# Designing a minibinder for a Salinimicrobium receiver domain

The target is a response regulator receiver domain-containing protein from Salinimicrobium, and the sequence shown may be just one domain of it.

Target sequence: MNTDVVIIDDDAVVLFLHKILVEKSPLSSALFCFDNGNDAYSYLCNRTTNEPLLVLLDINMPGMSGWDLLDKISQEQCDNNVWVVMVTSSINSSDKERAAKYSRVIEYLEKPLSKEACETLHSRVQHLLHS

Starting binder, a 94-residue minibinder: SPSFRERVRQAMRAFLKLLDGVLKIIYDLLKDGGDSEEVKELLRELVGHIAGAVKRLFASMTPEEKKELIERMKAIFAKYGYDEYFEILMKLLQ

Computed backbone of the complex, before any changes:
């Protein structure tokens, strides 16, 4: 089973790295990359498929932050199969506790992601789809 | 200020960690039976992104800090045998 993946990060090297990792993993059937929250939100609002969606969401972005976008995602009457992984350059307990309050957030990870993280996410999403 | 210089050095260290990570992933693609032409294409694309990131870092760096960043990038590229791509990067930074 495949999932659509959206990667949202204003750092071009991070986008490049995460694109490679996701493309080489069983995680996605289609992959979309955005370097800002506004373009990502426009995509999410105009999405026409019911494919499961995993959003890899950078916390610290200029303009619309990852938190701003997460609030918008969480308040939308979106399809039921949208899950978020919060991604950060530095783990901290305050952000981890904040992320845990969002039911759509399934993980809070430090970037850069690893091959192992992508494998774990795939298993998590498969479990969520069958539950 | 000490806070500004420290932030610049923190940004440099974070970038170098990211550079090492992405080059290792590309290196492992070939080692795991990946297509050598695909790896070359990925390296060419990456170097463009790295040049952009380095130019942004340079905007707030002293000449000494720039020299340190260049030397450390050279070492990371050499670690994976990607010396020729470091040379391409240096041309883009000129």
């Amino acid at each position: 089973m495949n999932t659509d993946v959206v990667i949202i990060d204003d750092d071009a090297v991070v986008l490049f790295l995460h694109k490679i990792l996701v493309e080489k993993s069983p995680l996605s059937s289609a992959l979309f990359c955005f370097d800002n929250g506004n373009d990502a939100y426009s995509y999410l609002c105009n999405r026409t498929t019911n494919e499961p969606l995993l959003v890899l969401l950078d916390i610290n972005m200029p303009g619309m932050s990852g938190w701003d976008l997460l609030d918008k995602i969480s308040q939308e009457q979106c399809d039921n199969n949208v899950w978020v992984v919060m991604v950060t350059s530095s783990i901290n307990s305050s952000d981890k506790e904040r992320a845990a309050k969002y039911s759509r957030v399934i993980e809070y990870l430090e970037k850069p992601l690893s091959k192992e993280a992508c494998e774990t996410l795939h298993s998590r999403v498969q479990h969520l789809l069958h539950s | 200020s000490p806070s500004f210089r420290e932030r610049v050095r923190q940004a440099m260290r974070a970038f170098l960690k990211l550079l090492d990570g992405v080059l290792k992933i590309i290196y492992d693609l070939l080692k795991d039976g990946g297509d050598s032409e695909e790896v070359k294409e990925l390296l060419r694309e990456l170097v463009g992104h790295i040049a952009g990131a380095v130019k942004r870092l340079f905007a707030s760096m002293t000449p000494e800090e720039k020299k340190e960043l260049i030397e450390r990038m050279k070492a990371i590229f050499a670690k994976y045998g990607y010396d020729e791509y470091f040379e391409i990067l240096m041309k883009l930074l000129q």

The site centres on a target helix bearing Ala12, Val13, Val14, Phe16, Leu17, Ile20, Leu21 and Lys24, beside the stretch from Glu110 to Lys115. The binder faces it with helices 1 and 2. All structures and binding effects here are computed rather than measured, and may be mistaken.

Each variant is compared with the parent sequence, the best design up to that point.

## L42F

Q: Binder Leu42, in helix 2, rests against target Phe16 and Ile20. How does phenylalanine fare there?

A: The variant is predicted to bind worse and is dropped. Phe42 keeps both partners and reaches target Lys24, but helix 1 contacts rearrange, suggesting that the larger ring disturbs the fit.

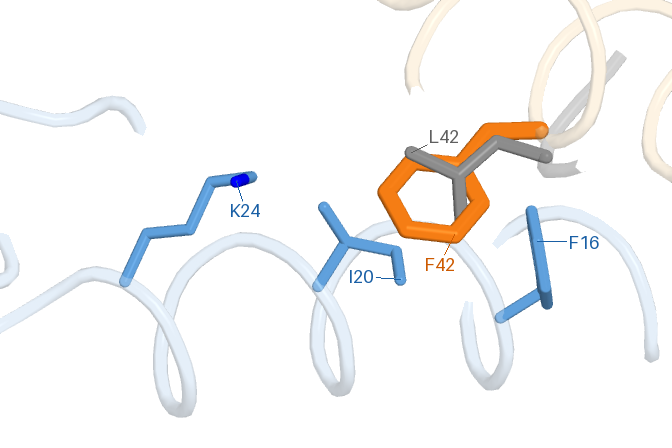
L42F beside target Phe16, Ile20 and Lys24, with the old side chain gray, the new one orange and target residues blue. Here and below, any dashes link polar atoms that lie close in one sampled model; the text counts only contacts that most of the models share.

## L30F/L42A

Q: Binder Leu30, in helix 1, has no lasting target contact, while Leu42 meets target Phe16 and Ile20. What follows from L30F/L42A?

A: A predicted gain makes this the parent sequence. Phe30 lies against target Lys24, Ala42 only grazes leucine's partners, and binder Val22 and Ile25 reach target Pro112. The ring may add useful packing, but neither edit is tested alone.

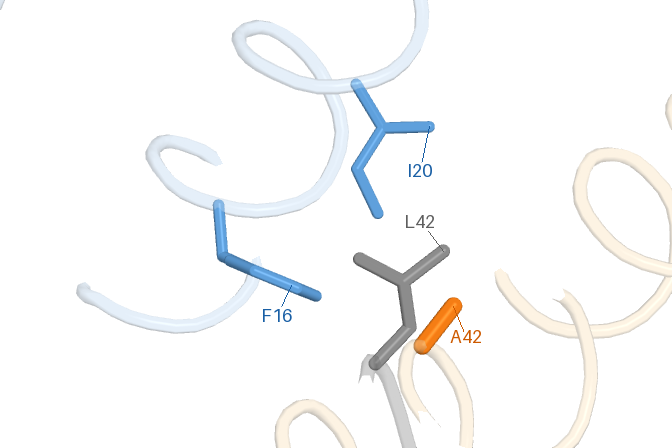
L42A with target Phe16 and Ile20.

## L29R

Q: Binder Leu29, in helix 1, contacts target Leu21 and Lys115. What does arginine do here?

A: It brings a large predicted loss and is not kept. Arg29 sits against target Lys24, so repulsion between positive charges probably compounds the loss of hydrophobic packing.

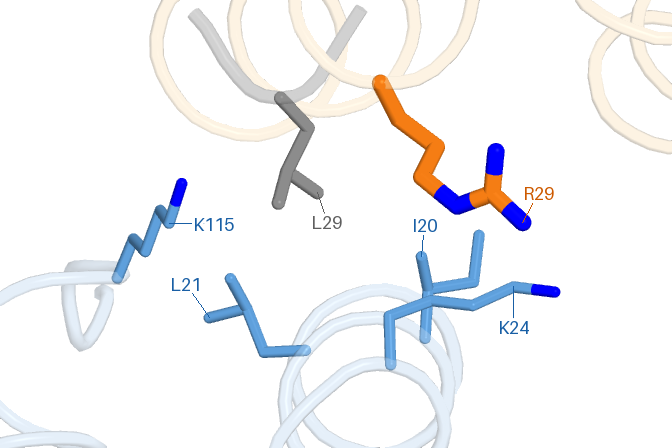
L29R among target Ile20, Leu21, Lys24 and Lys115.

## L18S/L46F

Q: Binder Leu18, in helix 1, touches target Val14 and Pro112, and Leu46, in helix 2, touches target Phe16. How does L18S/L46F compare?

A: It is predicted to bind far worse and is discarded. No reliable bound arrangement emerges. Serine may strip away hydrophobic contact, or phenylalanine may crowd the interface.

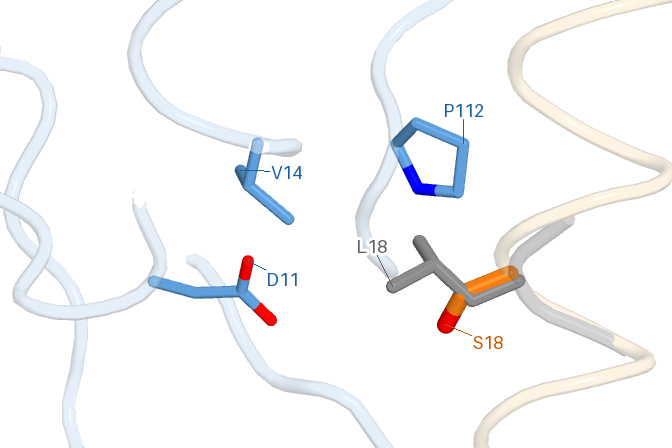
L18S, laid onto the earlier design's pose, with target Asp11, Val14 and Pro112.

## A42L/E45W

Q: In helix 2, binder Ala42 grazes target Phe16 and Ile20, and Glu45 lies against Phe16. What comes of A42L/E45W?

A: The predicted loss is large, so the parent sequence stays. The binder's placement becomes uncertain. Added bulk near target Phe16 is a possible cause, though no dependable contacts support this.

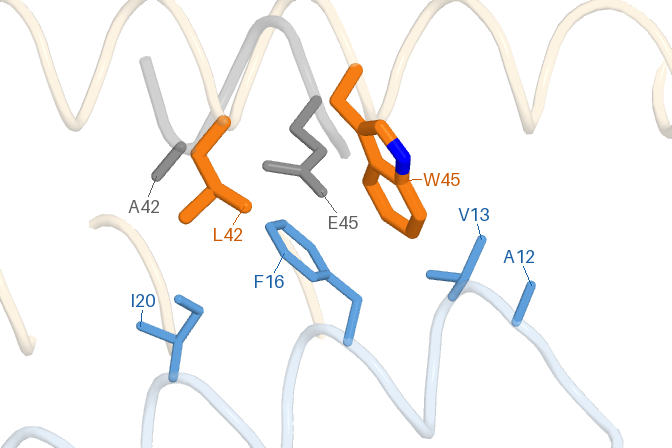
E45W and A42L with target Ala12, Val13, Phe16 and Ile20.

## I25L

Q: Binder Ile25, in helix 1, spans target Leu17, Leu21, Pro112 and Ser114. What happens with its isomer, leucine?

A: The variant is predicted to bind far worse and is set aside. Leu25 keeps both target leucines but loses Pro112 and Ser114. Its different branching apparently fits poorly beside this target loop.

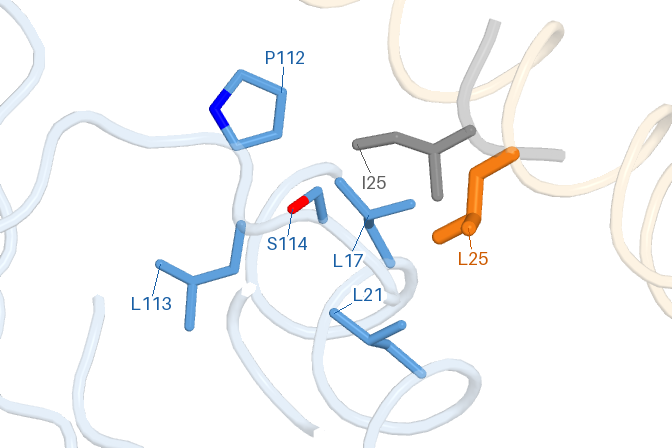
I25L with target Leu17, Leu21, Pro112, Leu113 and Ser114.

## L46Q

Q: Binder Leu46 leans on target Phe16. What is the effect of glutamine?

A: A large predicted loss rules it out. Gln46 still meets Phe16, but the binder shifts, and its Val22 and Ile25 leave target Pro112. A polar amide probably suits this hydrophobic spot poorly.

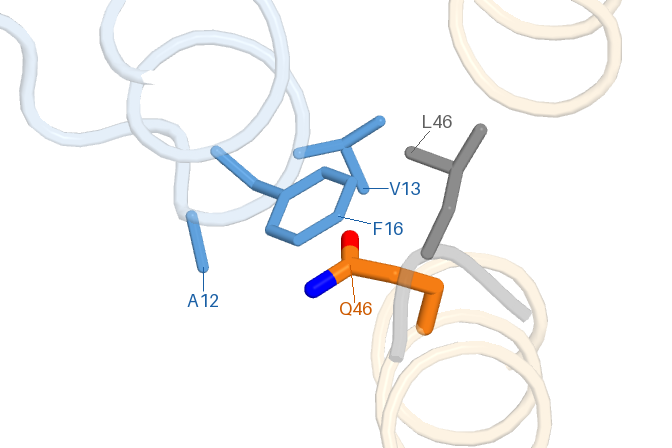
L46Q near target Ala12, Val13 and Phe16.

## H49I/I50Y

Q: In helix 2, binder His49 covers target Ala12, Val13 and Phe16, and Ile50 touches Val13. How does H49I/I50Y fare?

A: It is predicted to bind far worse and is dropped. Both new residues keep the old partners, yet binder Val22 loses target Val13 and Pro112. The altered shapes may displace helix 1, with either edit potentially responsible.

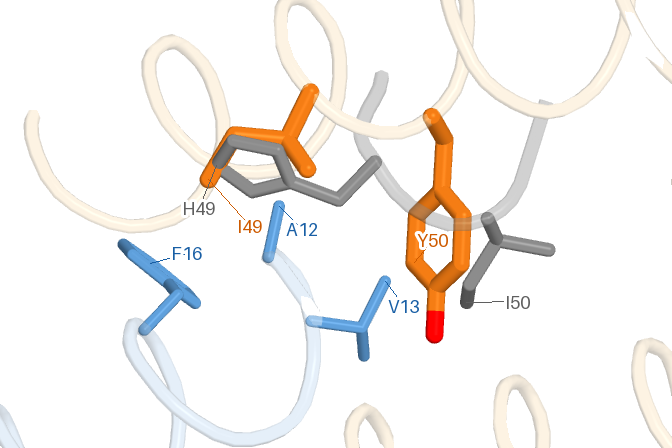
H49I and I50Y with target Ala12, Val13 and Phe16.

## E45D/L46R

Q: Binder Glu45 and Leu46 both contact target Phe16. What does E45D/L46R do?

A: The result is a large predicted loss, and the pair is rejected. The model cannot place the binder with confidence. Arginine's charge in a hydrophobic position is a plausible cause, but this variant cannot separate the edits.

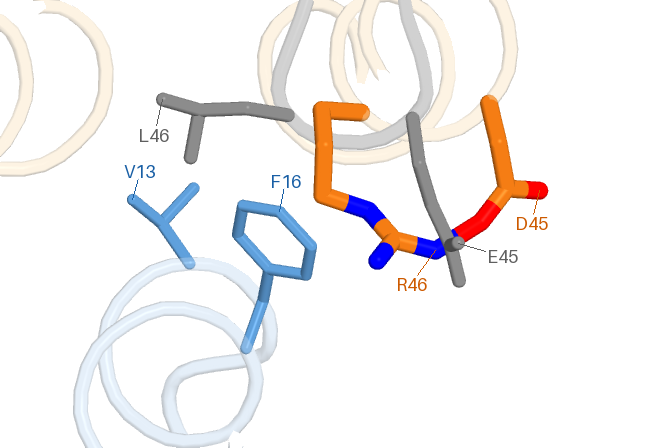
L46R and E45D with target Val13 and Phe16.

## F30Y/E45H

Q: Binder Phe30 rests on target Lys24, and Glu45 on target Phe16. What follows from F30Y/E45H?

A: The variant is predicted to bind worse and is not kept. Both contacts persist, while binder Leu29 loses target Lys115. These contacts offer no clear explanation.

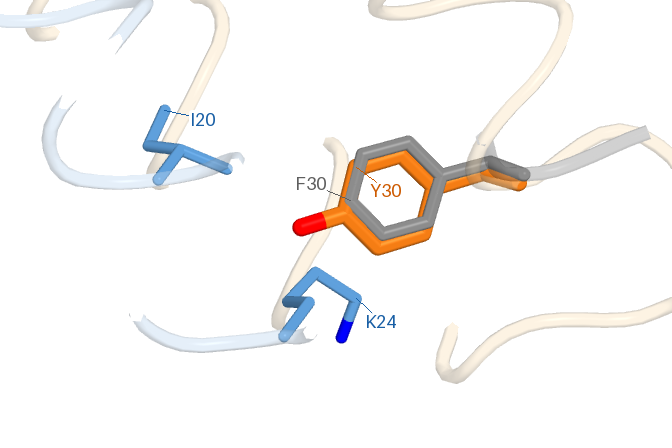
F30Y with target Ile20 and Lys24.

## A14R

Q: Binder Ala14, in helix 1, makes no consistent target contact. What does arginine change?

A: Predicted binding is about the same, and the parent sequence stands. Arg14 also stays clear of the target, which probably explains the tolerance, although some contacts lapse elsewhere.

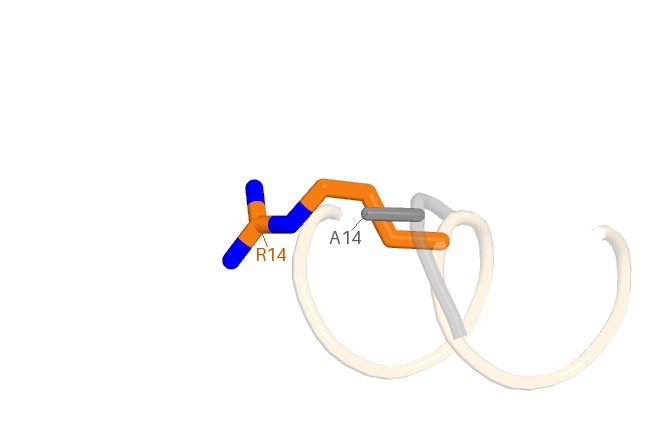
A14R, with no target residue close enough to draw.

## I26A/A42L

Q: Binder Ile26, in helix 1, contacts target Leu17, while Ala42 skims target Phe16 and Ile20. How does I26A/A42L compare?

A: It is predicted to bind better and becomes the parent sequence. Ala26 only brushes Leu17, while the restored Leu42 and binder Phe30 both meet target Ile20. Shrinking one side chain may make room for the others, though the credit cannot be divided.

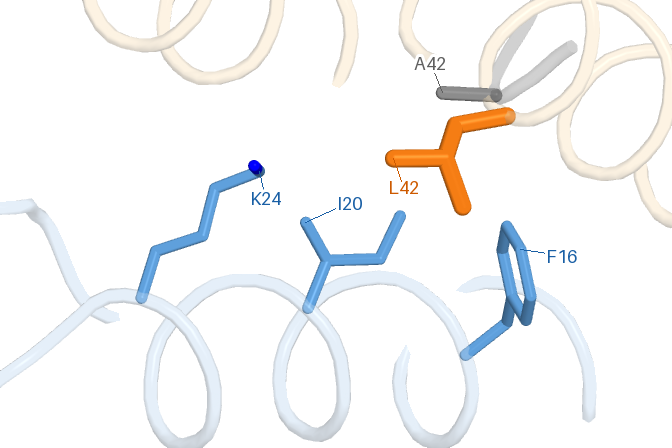
A42L with target Phe16, Ile20 and Lys24.

## I25S

Q: Binder Ile25 now touches target Leu17, Pro112 and Ser114. What happens with serine?

A: The edit yields a predicted gain and joins the parent sequence. Ser25 keeps Leu17 and hydrogen-bonds to the backbone of target Leu113, while binder Leu42 loses target Ile20. A small polar group seems to suit the loop's backbone, offering a bond that neither isoleucine nor leucine side chains can make.

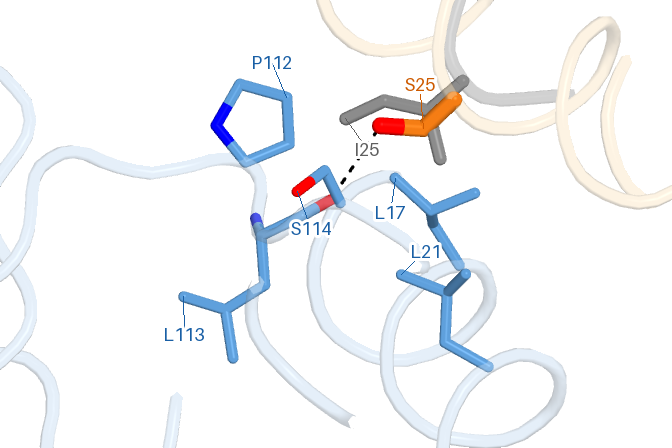
I25S with target Leu17, Leu21, Pro112, Leu113 and Ser114.

## L29V/E45K

Q: Binder Leu29 now contacts target Ile20, Leu21 and Lys24, and Glu45 contacts target Phe16. What comes of L29V/E45K?

A: With little predicted change, the pair is not adopted. Val29 trades target Ile20 for Lys115, and Lys45 still meets Phe16. Unlike arginine, valine keeps position 29 nonpolar, which may explain the tolerance.

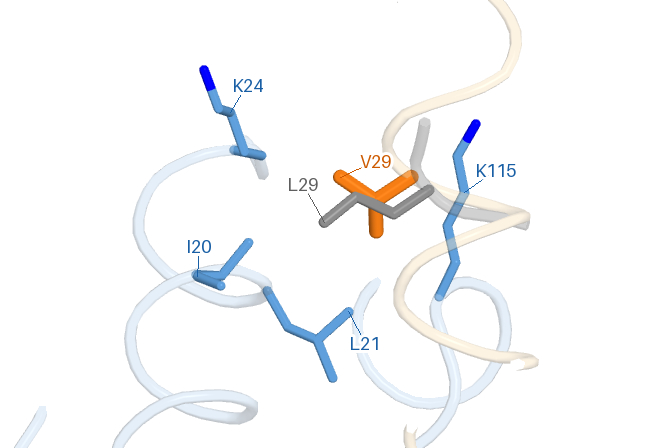
L29V among target Ile20, Leu21, Lys24 and Lys115.

## E45V

Q: Binder Glu45 lies against target Phe16. How does valine fare?

A: Predicted binding is essentially unchanged, so glutamate stays. Val45 keeps the contact, suggesting that it does not depend on charge.

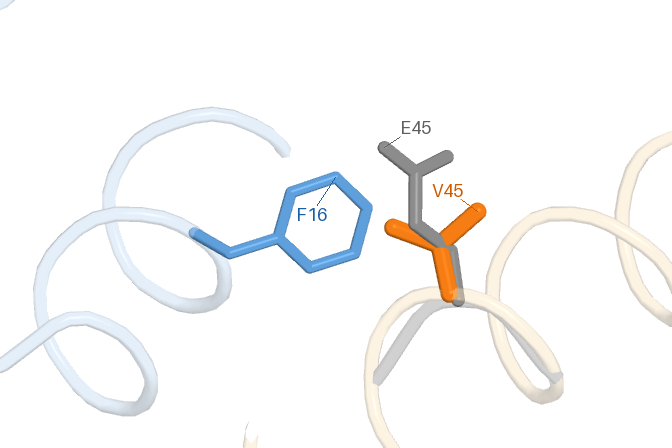
E45V beside target Phe16.

## E45D

Q: What if binder Glu45, still against target Phe16, is shortened to aspartate?

A: The prediction hardly moves, and the parent sequence remains. Asp45 also reaches Phe16. This points to L46R as the likelier problem in E45D/L46R, although that variant has a different parent sequence.

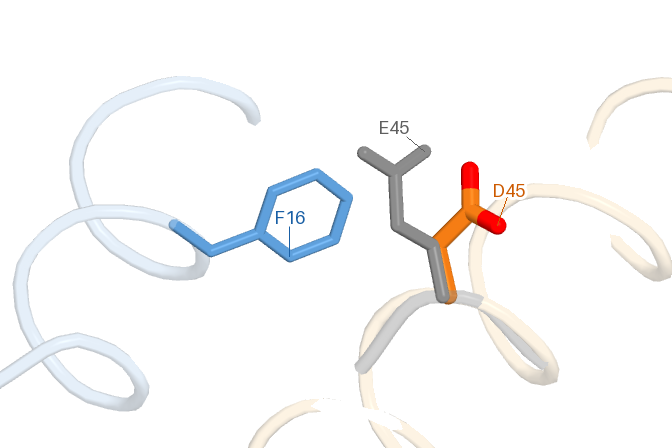
E45D beside target Phe16.

## L46T

Q: Binder Leu46 sits against target Phe16. What does threonine do there?

A: It is predicted to bind far worse and is discarded. Thr46 scarcely reaches Phe16, and binder Leu29 and Phe30 lose target Ile20. As with glutamine, leucine's hydrophobic shape appears hard to replace.

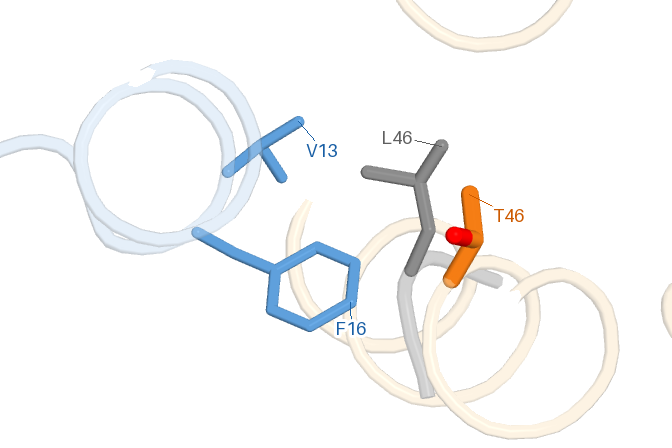
L46T near target Val13 and Phe16.

## The resulting design

The best design is the I25S variant, which carries I25S/I26A/L30F relative to the start, with position 42 back at leucine. It is predicted to bind far better than the starting binder, and its interface is modelled with confidence.

Final sequence: SPSFRERVRQAMRAFLKLLDGVLKSAYDLFKDGGDSEEVKELLRELVGHIAGAVKRLFASMTPEEKKELIERMKAIFAKYGYDEYFEILMKLLQ

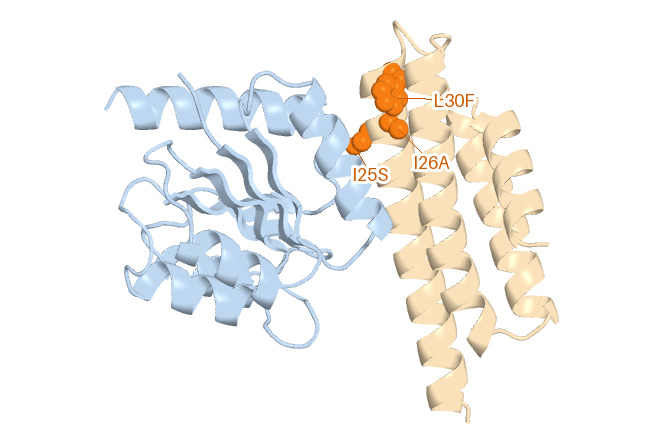
The whole final complex, with the target pale blue, the binder pale orange and side chains that differ from the start as orange spheres.

## What this target wants from a binder

The predictions favor well-fitted nonpolar side chains along the target's hydrophobic helix. Binder Leu46 against target Phe16 stands out, since every variant replacing it shows a large predicted loss. Binder Leu18 and Val22 cover target Val13, Val14, Leu17 and Pro112, while His49 and Ile50 lie over Val13 from helix 2. Leu18, His49 and Ile50 are changed only in paired edits, so their individual needs remain uncertain.

Near target Ile20, Leu21 and Lys24, the predictions favor a nonpolar residue at binder position 29, with Phe30, Ala26 and Leu42 as a combination. At position 25 they favor a small serine that hydrogen-bonds to the target Leu113 backbone. Salt bridges flank the modelled interface, from binder Lys17 to target Glu110 and binder Glu38 to target Lys24.

Binder position 14 tolerates arginine, and position 45 accepts valine or aspartate, although variants with tryptophan or histidine there show predicted losses. The changes to avoid, by these predictions, are polar residues at binder position 46, arginine at 29, leucine at 25 and phenylalanine at 42.